Interviewer: The target, a tautomerase family protein from Bacillaceae, presents strands and loops where greasy side chains lie among polar and charged ones. How does a minibinder cover the former without leaving the latter short of partners?

The target sequence: MPYVSLALKAQHNGLSVNKKNQLIRRFTEVLKDTLGKNPATTLVVIHEDDEESANRDNTSLLYQVTSEKGRPTEDEKDTLREEGIRILKEILEHGDDPVDIQIKEISTDNWGLGGESITEKRKKE

The starting binder: HRAPRLYAGAAALDDDDDDAVLPFIYITDVSDVSDEELRALAREAASFFLSRNYKNFMKESSKPPEEIFRMLVDMLLQDLKARQ

Predicted complex (target, then binder):
């Protein structure tokens, strides 16, 4: 179950609904083509922050992918990063503005590990 | 304070119904939103997305829908909190 979060800085705000739909479609296509993820279970979230609220961050692109069907390879992660930058350049005219890109792999087997992880670590000692 | 607008959706499953596959969950102002309100927004968005795509989630995941919902809420809440 992939999750894509794109947080835009204010200079890239004001996207039309059509551009937002293009972003959603392009990111789901990248995850489908790169990782074989079903677009209908891929969540894409677009944040348009004003400068007063989010002046601390560059444009931020986050991929969260579950490992139920296998972990992404390093080549697949490189593709996600490269295609993410291409999408921003093509749809948002983002140019060379900096983009923070993160890819988080979420193991569904280890979901909600906070307190239990600490307990399990102590047992190992 | 102008706050982030939240748009969420998924791509079409087939070629002949584009409008049915790009639903926006909602637009929200999160800059002055309490933790309780963020959790409510995350739950609402997760519920909408899961219900809209329920058949596909049940085909794709071995997890029960309650667990999928909690995972969606957690992903959304962490994302929304990072954007405050």
């Amino acid at each position: 179950m992939p999750y894509v979060s794109l947080a835009l800085k204010a200079q890239h705000n004001g996207l039309s609904v059509n551009k937002k739909n293009q972003l959603i479609r392009r990111f789901t296509e990248v995850l489908k083509d790169t990782l074989g993820k079903n677009p209908a279970t891929t969540l894409v979230v677009i944040h348009e922050d004003d400068e007063e609220s989010a002046n601390r961050d560059n444009t931020s692109l986050l991929y969260q992918v579950t490992s139920e069907k296998g972990r992404p390879t390093e080549d697949e992660k490189d593709t996600l990063r490269e295609e993410g930058i291409r999408i921003l350049k093509e749809i948002l005219e983002h140019g060379d503005d900096p983009v923070d890109i993160q890819i988080k792999e979420i193991s569904t087997d280890n979901w909600g590990l906070g307190g239990e992880s600490i307990t399990e670590k102590r047992k190992k000692e | 304070h102008r706050a982030p607008r939240l748009y969420a959706g998924a791509a079409a499953l087939d070629d002949d119904d584009d409008d049915a596959v790009l639903p926006f969950i909602y637009i929200t102002d999160v800059s002055d939103v309490s933790d309780e309100e963020l959790r409510a927004l995350a739950r609402e968005a997760a519920s909408f997305f899961l219900s809209r795509n329920y058949k596909n989630f049940m085909k794709e995941s071995s997890k029960p829908p309650e667990e999928i919902f909690r995972m969606l809420v957690d992903m959304l809440l962490q994302d929304l909190k990072a954007r405050q």

Designer: Each variant is compared with the baseline, the best design so far. All structures and outcomes here are model predictions, plausible but untested by experiment.

Interviewer: Take binder mutations I to V at position 25, I to M at 68 and D to N at 79. I25 rests on target L43, I68 grazes target M1, and D79 hydrogen-bonds to target Y3, S5 and H47.

Designer: The variant ranks far lower, with no reliable placement. Removing D79's charge may weaken that network, but the other mutations could contribute.

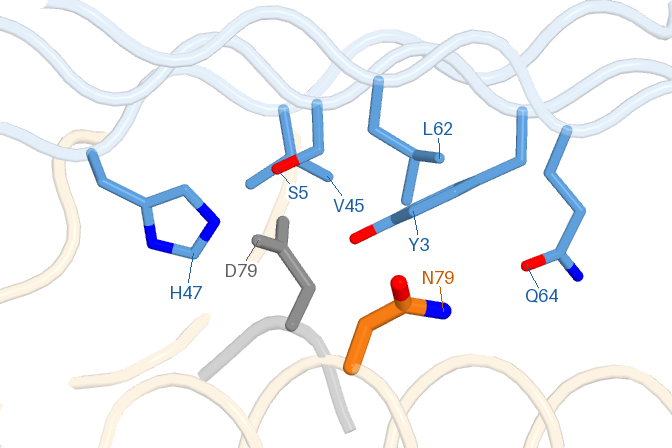
D to N at 79 near target Y3, S5 and H47, with old side chains gray, new ones orange and target residues blue. Only one of the repeated predictions is pictured each time, with dashes for its possible hydrogen bonds; the text goes by what most predictions agree on, which may be fewer bonds.

Interviewer: What about G to E at 9, L to N at 13 and E to D at 67? None has a lasting target contact.

Designer: It is level by the score, so the baseline stays. D67 forms a salt bridge with target K121, perhaps too exposed to matter.

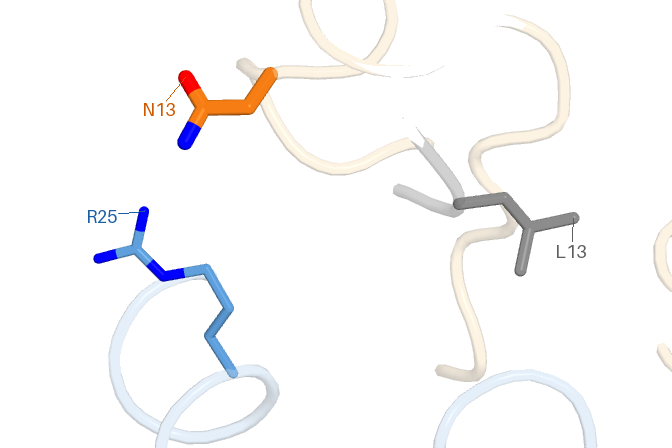
L to N at 13, overlaid near target R25.

Interviewer: And N to E at 56, with M to F at 71? N56 lies against target A40, and M71 against target M1 and W111.

Designer: The ranking scarcely moves, and neither is kept. E56 hydrogen-bonds to target N38 and F71 reaches target I106, but the binder shifts and its F24 leaves target K20, possibly offsetting those additions.

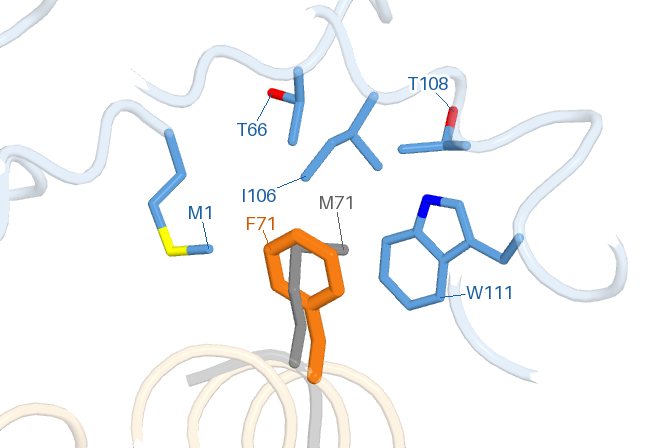
M to F at 71, with target M1, I106 and W111.

Interviewer: Try D to G at 19 and S to K at 31, both in loops. D19 has no steady partner; S31 brushes target S53.

Designer: This ranks higher and becomes the baseline. K31 only skims target S53 and N55, while binder D29 gains a backbone hydrogen bond with target E48. Less negative charge may suit the target's acidic stretch there.

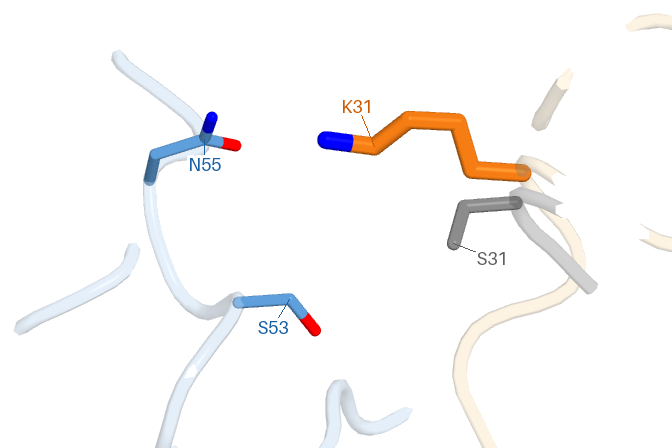
S to K at 31, overlaid near target S53 and N55.

Interviewer: How about A to V at 10, which has no regular contact, and L to Y at 22, which leans on target I24?

Designer: A predicted loss. Y22 lies on target P39 instead, and binder D29 loses its bonds to target E48 and S53. The ring may fit poorly beside that helix.

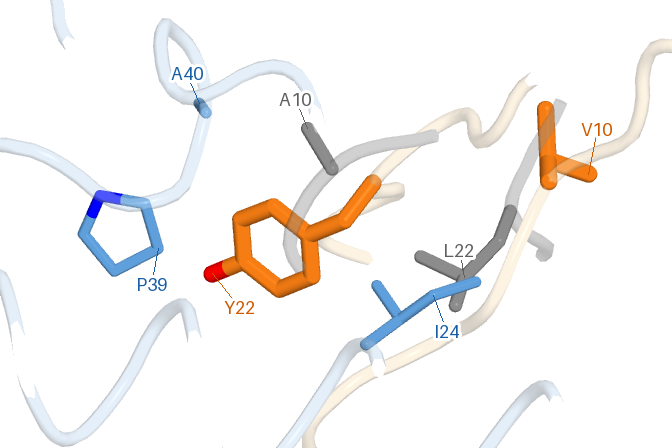
L to Y at 22 and A to V at 10, overlaid near target I24 and P39.

Interviewer: Consider A to G at 8, off the interface, and D to R at 79, whose acid bonds to target Y3, S5 and H47.

Designer: The pair is predicted to destabilize the complex severely, and no credible pose emerges. Both replacements of D79 accompany large losses, suggesting a need for a short hydrogen-bond acceptor with negative charge, though neither comes alone.

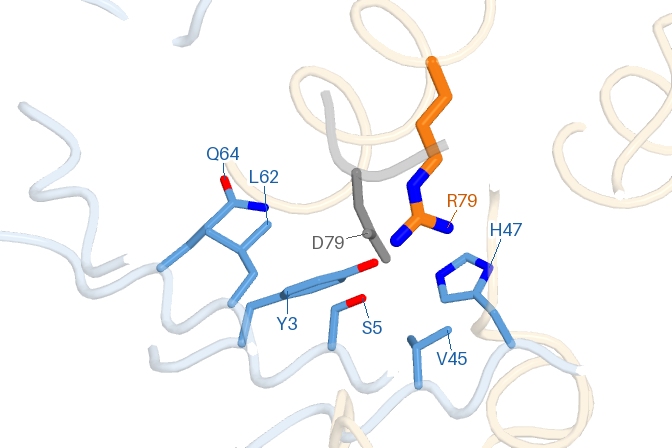
D to R at 79, overlaid near target Y3, S5 and H47.

Interviewer: What of F to E at 49 and L to Q at 80? F49 covers target T41, T42 and L43; L80 just reaches target H47.

Designer: It comes out far behind in the prediction, without a dependable pose. Burying a charge against leucine is probably costly, and both mutations could weaken the binder's core.

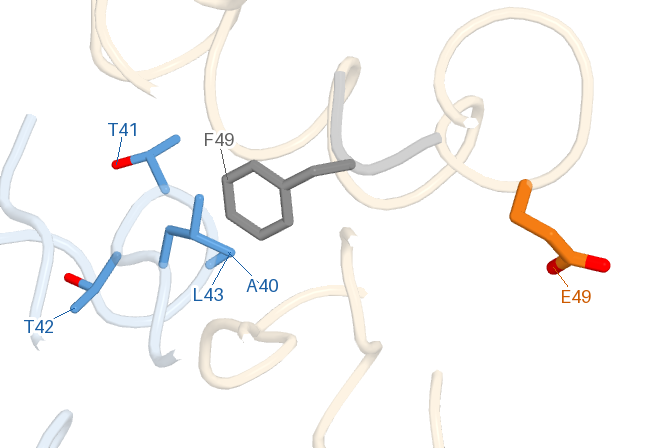
F to E at 49, overlaid near target T41, T42 and L43.

Interviewer: Now Y to M at 7, L to Q at 13 and M to W at 71. Y7 has no stable contact, L13 meets target P39, and M71 meets target M1 and W111.

Designer: That is inferior by the score. Q13 leaves the proline; W71 keeps its partners, but the pose moves and binder M75 loses a backbone bond to target Q64. Tryptophan may be too bulky.

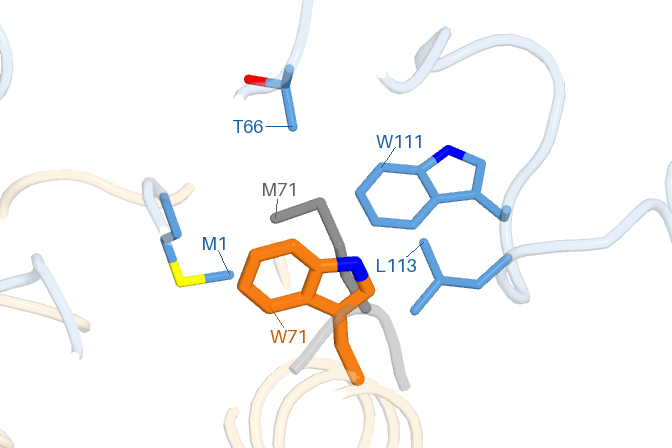
M to W at 71, with target M1 and W111.

Interviewer: Suppose Y to F at 7, A to Y at 10 and L to Y at 13. Only L13 has a firm contact, with target P39.

Designer: It ranks lower. Y10 and Y13 merely graze target N21 and P39, and binder D29's backbone bond to target E48 disappears. The rings apparently find no snug seat.

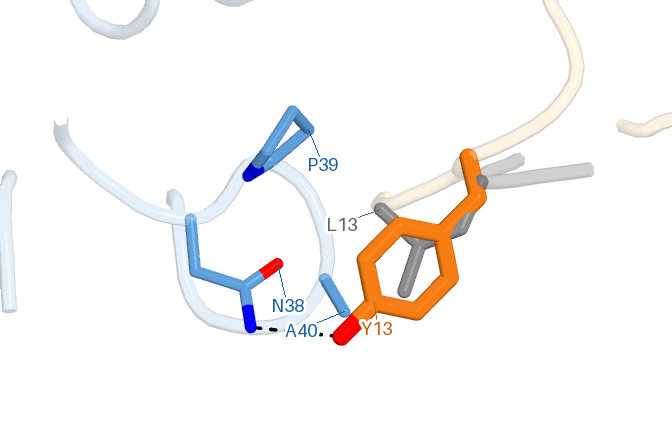
L to Y at 13, with target N38, P39 and A40.

Interviewer: And F to L at 49, with K to L at 63? F49 spans target T41 through L43, and K63 touches target T108.

Designer: The result is a predicted loss. L49 retains only target L43, and L63 lets go. Leucine stays greasy but perhaps covers too little at 49.

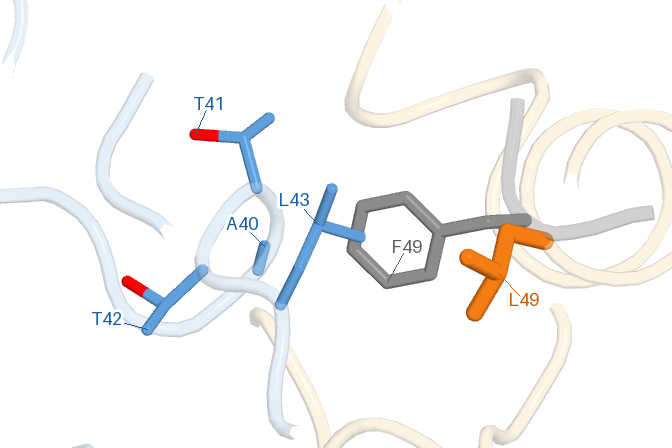
F to L at 49, with target T41, T42 and L43.

Interviewer: Take A to I at 11, D to G at 18 and D to N at 29. A11 brushes target R25, and D18 has no steady partner. D29 bonds to target E48 and S53, close to target D49.

Designer: This is superior by the score, and all three carry forward. I11 nestles against target N21 and I24; N29 hydrogen-bonds to target D50 and S53. Better packing and relief of like-charge repulsion are both plausible causes.

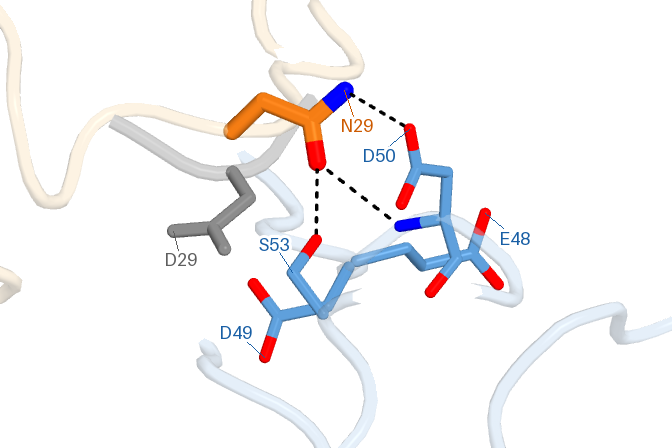
D to N at 29, with target E48, D49, D50 and S53.

Interviewer: What about V to L at 30, which lacks a consistent contact, and N to E at 56, resting on target A40?

Designer: They are predicted to stabilize the complex and join the baseline. L30 grazes target H47 and E56 bonds to target N38, although binder N29 loses bonds to target D50 and S53. Glutamate's reach may help, but it brought no net gain alongside F71, so credit is uncertain.

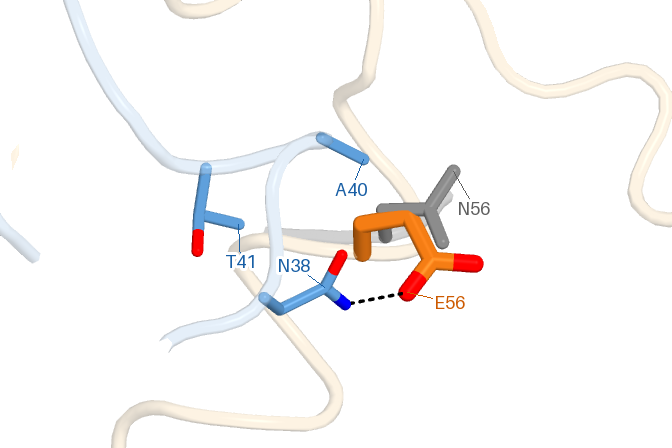
N to E at 56, with target N38 and A40.

Interviewer: Then I to V at 68 and L to G at 72? Both old residues press on target M1, and L72 also on target L43.

Designer: A large predicted loss. V68 loses contact and G72 hardly reaches target M1. Trimming both likely leaves a cavity, and glycine may loosen the helix.

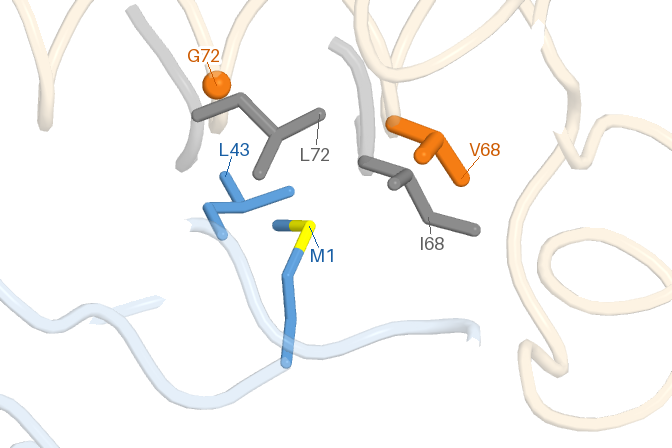
L to G at 72 and I to V at 68, with target M1 and L43.

Interviewer: Consider I to Q at 27 and F to E at 57. I27 sits on target V45 and H47, pairing its backbone with target I46 and E48. F57 covers target M1, T41 and L43.

Designer: The variant ranks much lower. The pose shifts, Q27 disengages and E57 loses target L43. Polar groups probably suit these greasy patches badly.

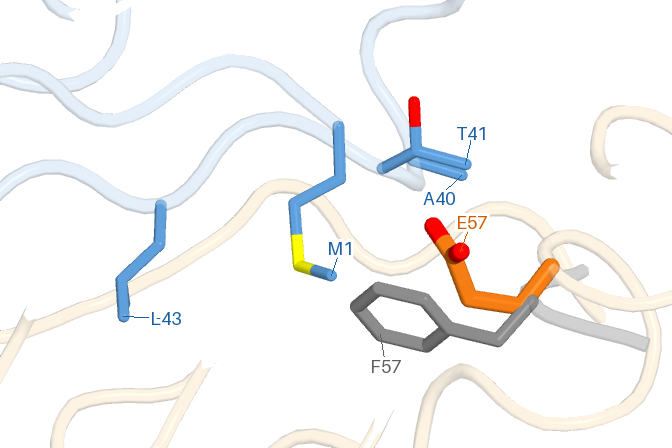
F to E at 57, with target M1, T41 and L43.

Interviewer: How about P to N at 4, T to P at 28 and L to I at 76? P4 has no settled contact, T28 touches target E48, and L76 target Y3.

Designer: It falls behind in the prediction. I76 adds target L43, but P28 loses contact and binder I27 leaves target H47. Proline, lacking a backbone NH, may distort the strand.

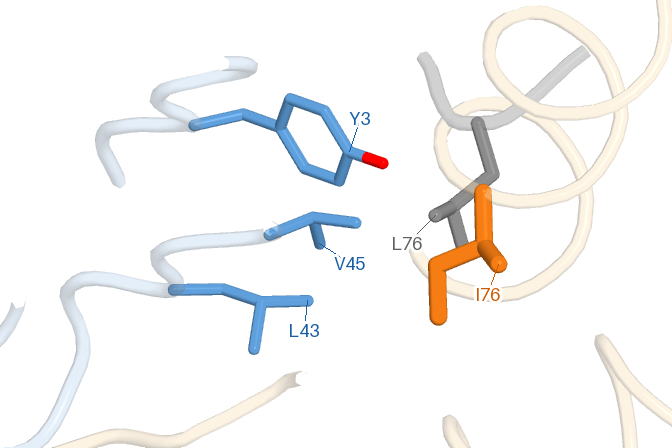
L to I at 76, with target Y3, L43 and V45.

Interviewer: And N to M at 29, with I to L at 68? N29 now only skims target E48, D50 and E51; I68 rests on target M1.

Designer: This is inferior by the score. M29 makes a backbone bond with target E48 and L68 keeps its partner, while binder I27 and D79 lose packing against target H47. These contacts don't reveal which mutation is responsible.

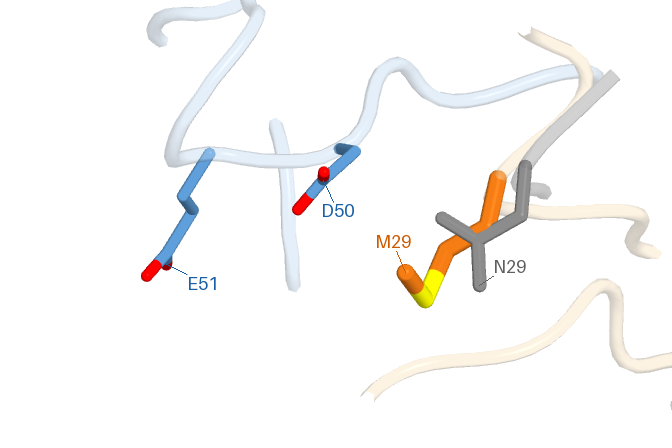
N to M at 29, with target D50 and E51.

Interviewer: Which design is best overall?

Designer: The one carrying I11, G18, G19, N29, L30, K31 and E56. It ranks far higher than the start, with a confidently predicted interface.

Its sequence: HRAPRLYAGAIALDDDDGGAVLPFIYITNLKDVSDEELRALAREAASFFLSRNYKEFMKESSKPPEEIFRMLVDMLLQDLKARQ

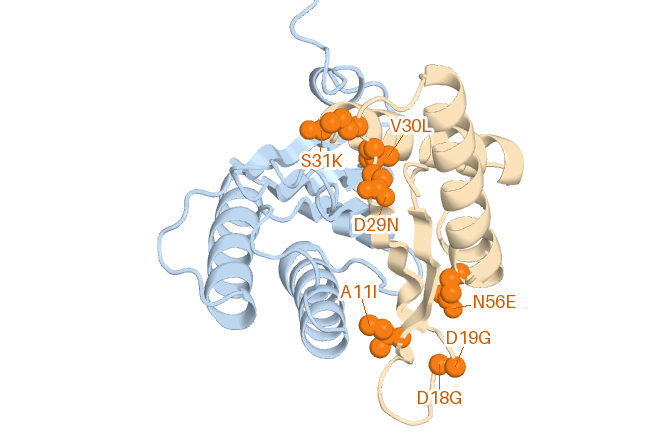
The final complex, target pale blue and binder pale orange, with mutated side chains as orange spheres.

Interviewer: So what does this target want?

Designer: The predictions favor a binder strand whose I25 and I27 pair with the target's backbone from V44 to E48. They favor hydrophobic cover: binder I11 and L22 on target I24, and binder F49, F57, I68 and L72 over the patch around target M1 and L43. Binder D79 and R83 supply hydrogen bonds around target S5, and binder E56 and E60 accept them at target N38.

They lean against replacing D79, putting polar groups at 27, 49 or 57, shrinking 68 and 72, proline at 28, and acid at 29 beside the target's acidic loop. Because the mutations come in groups, each lesson about a single position remains an inference.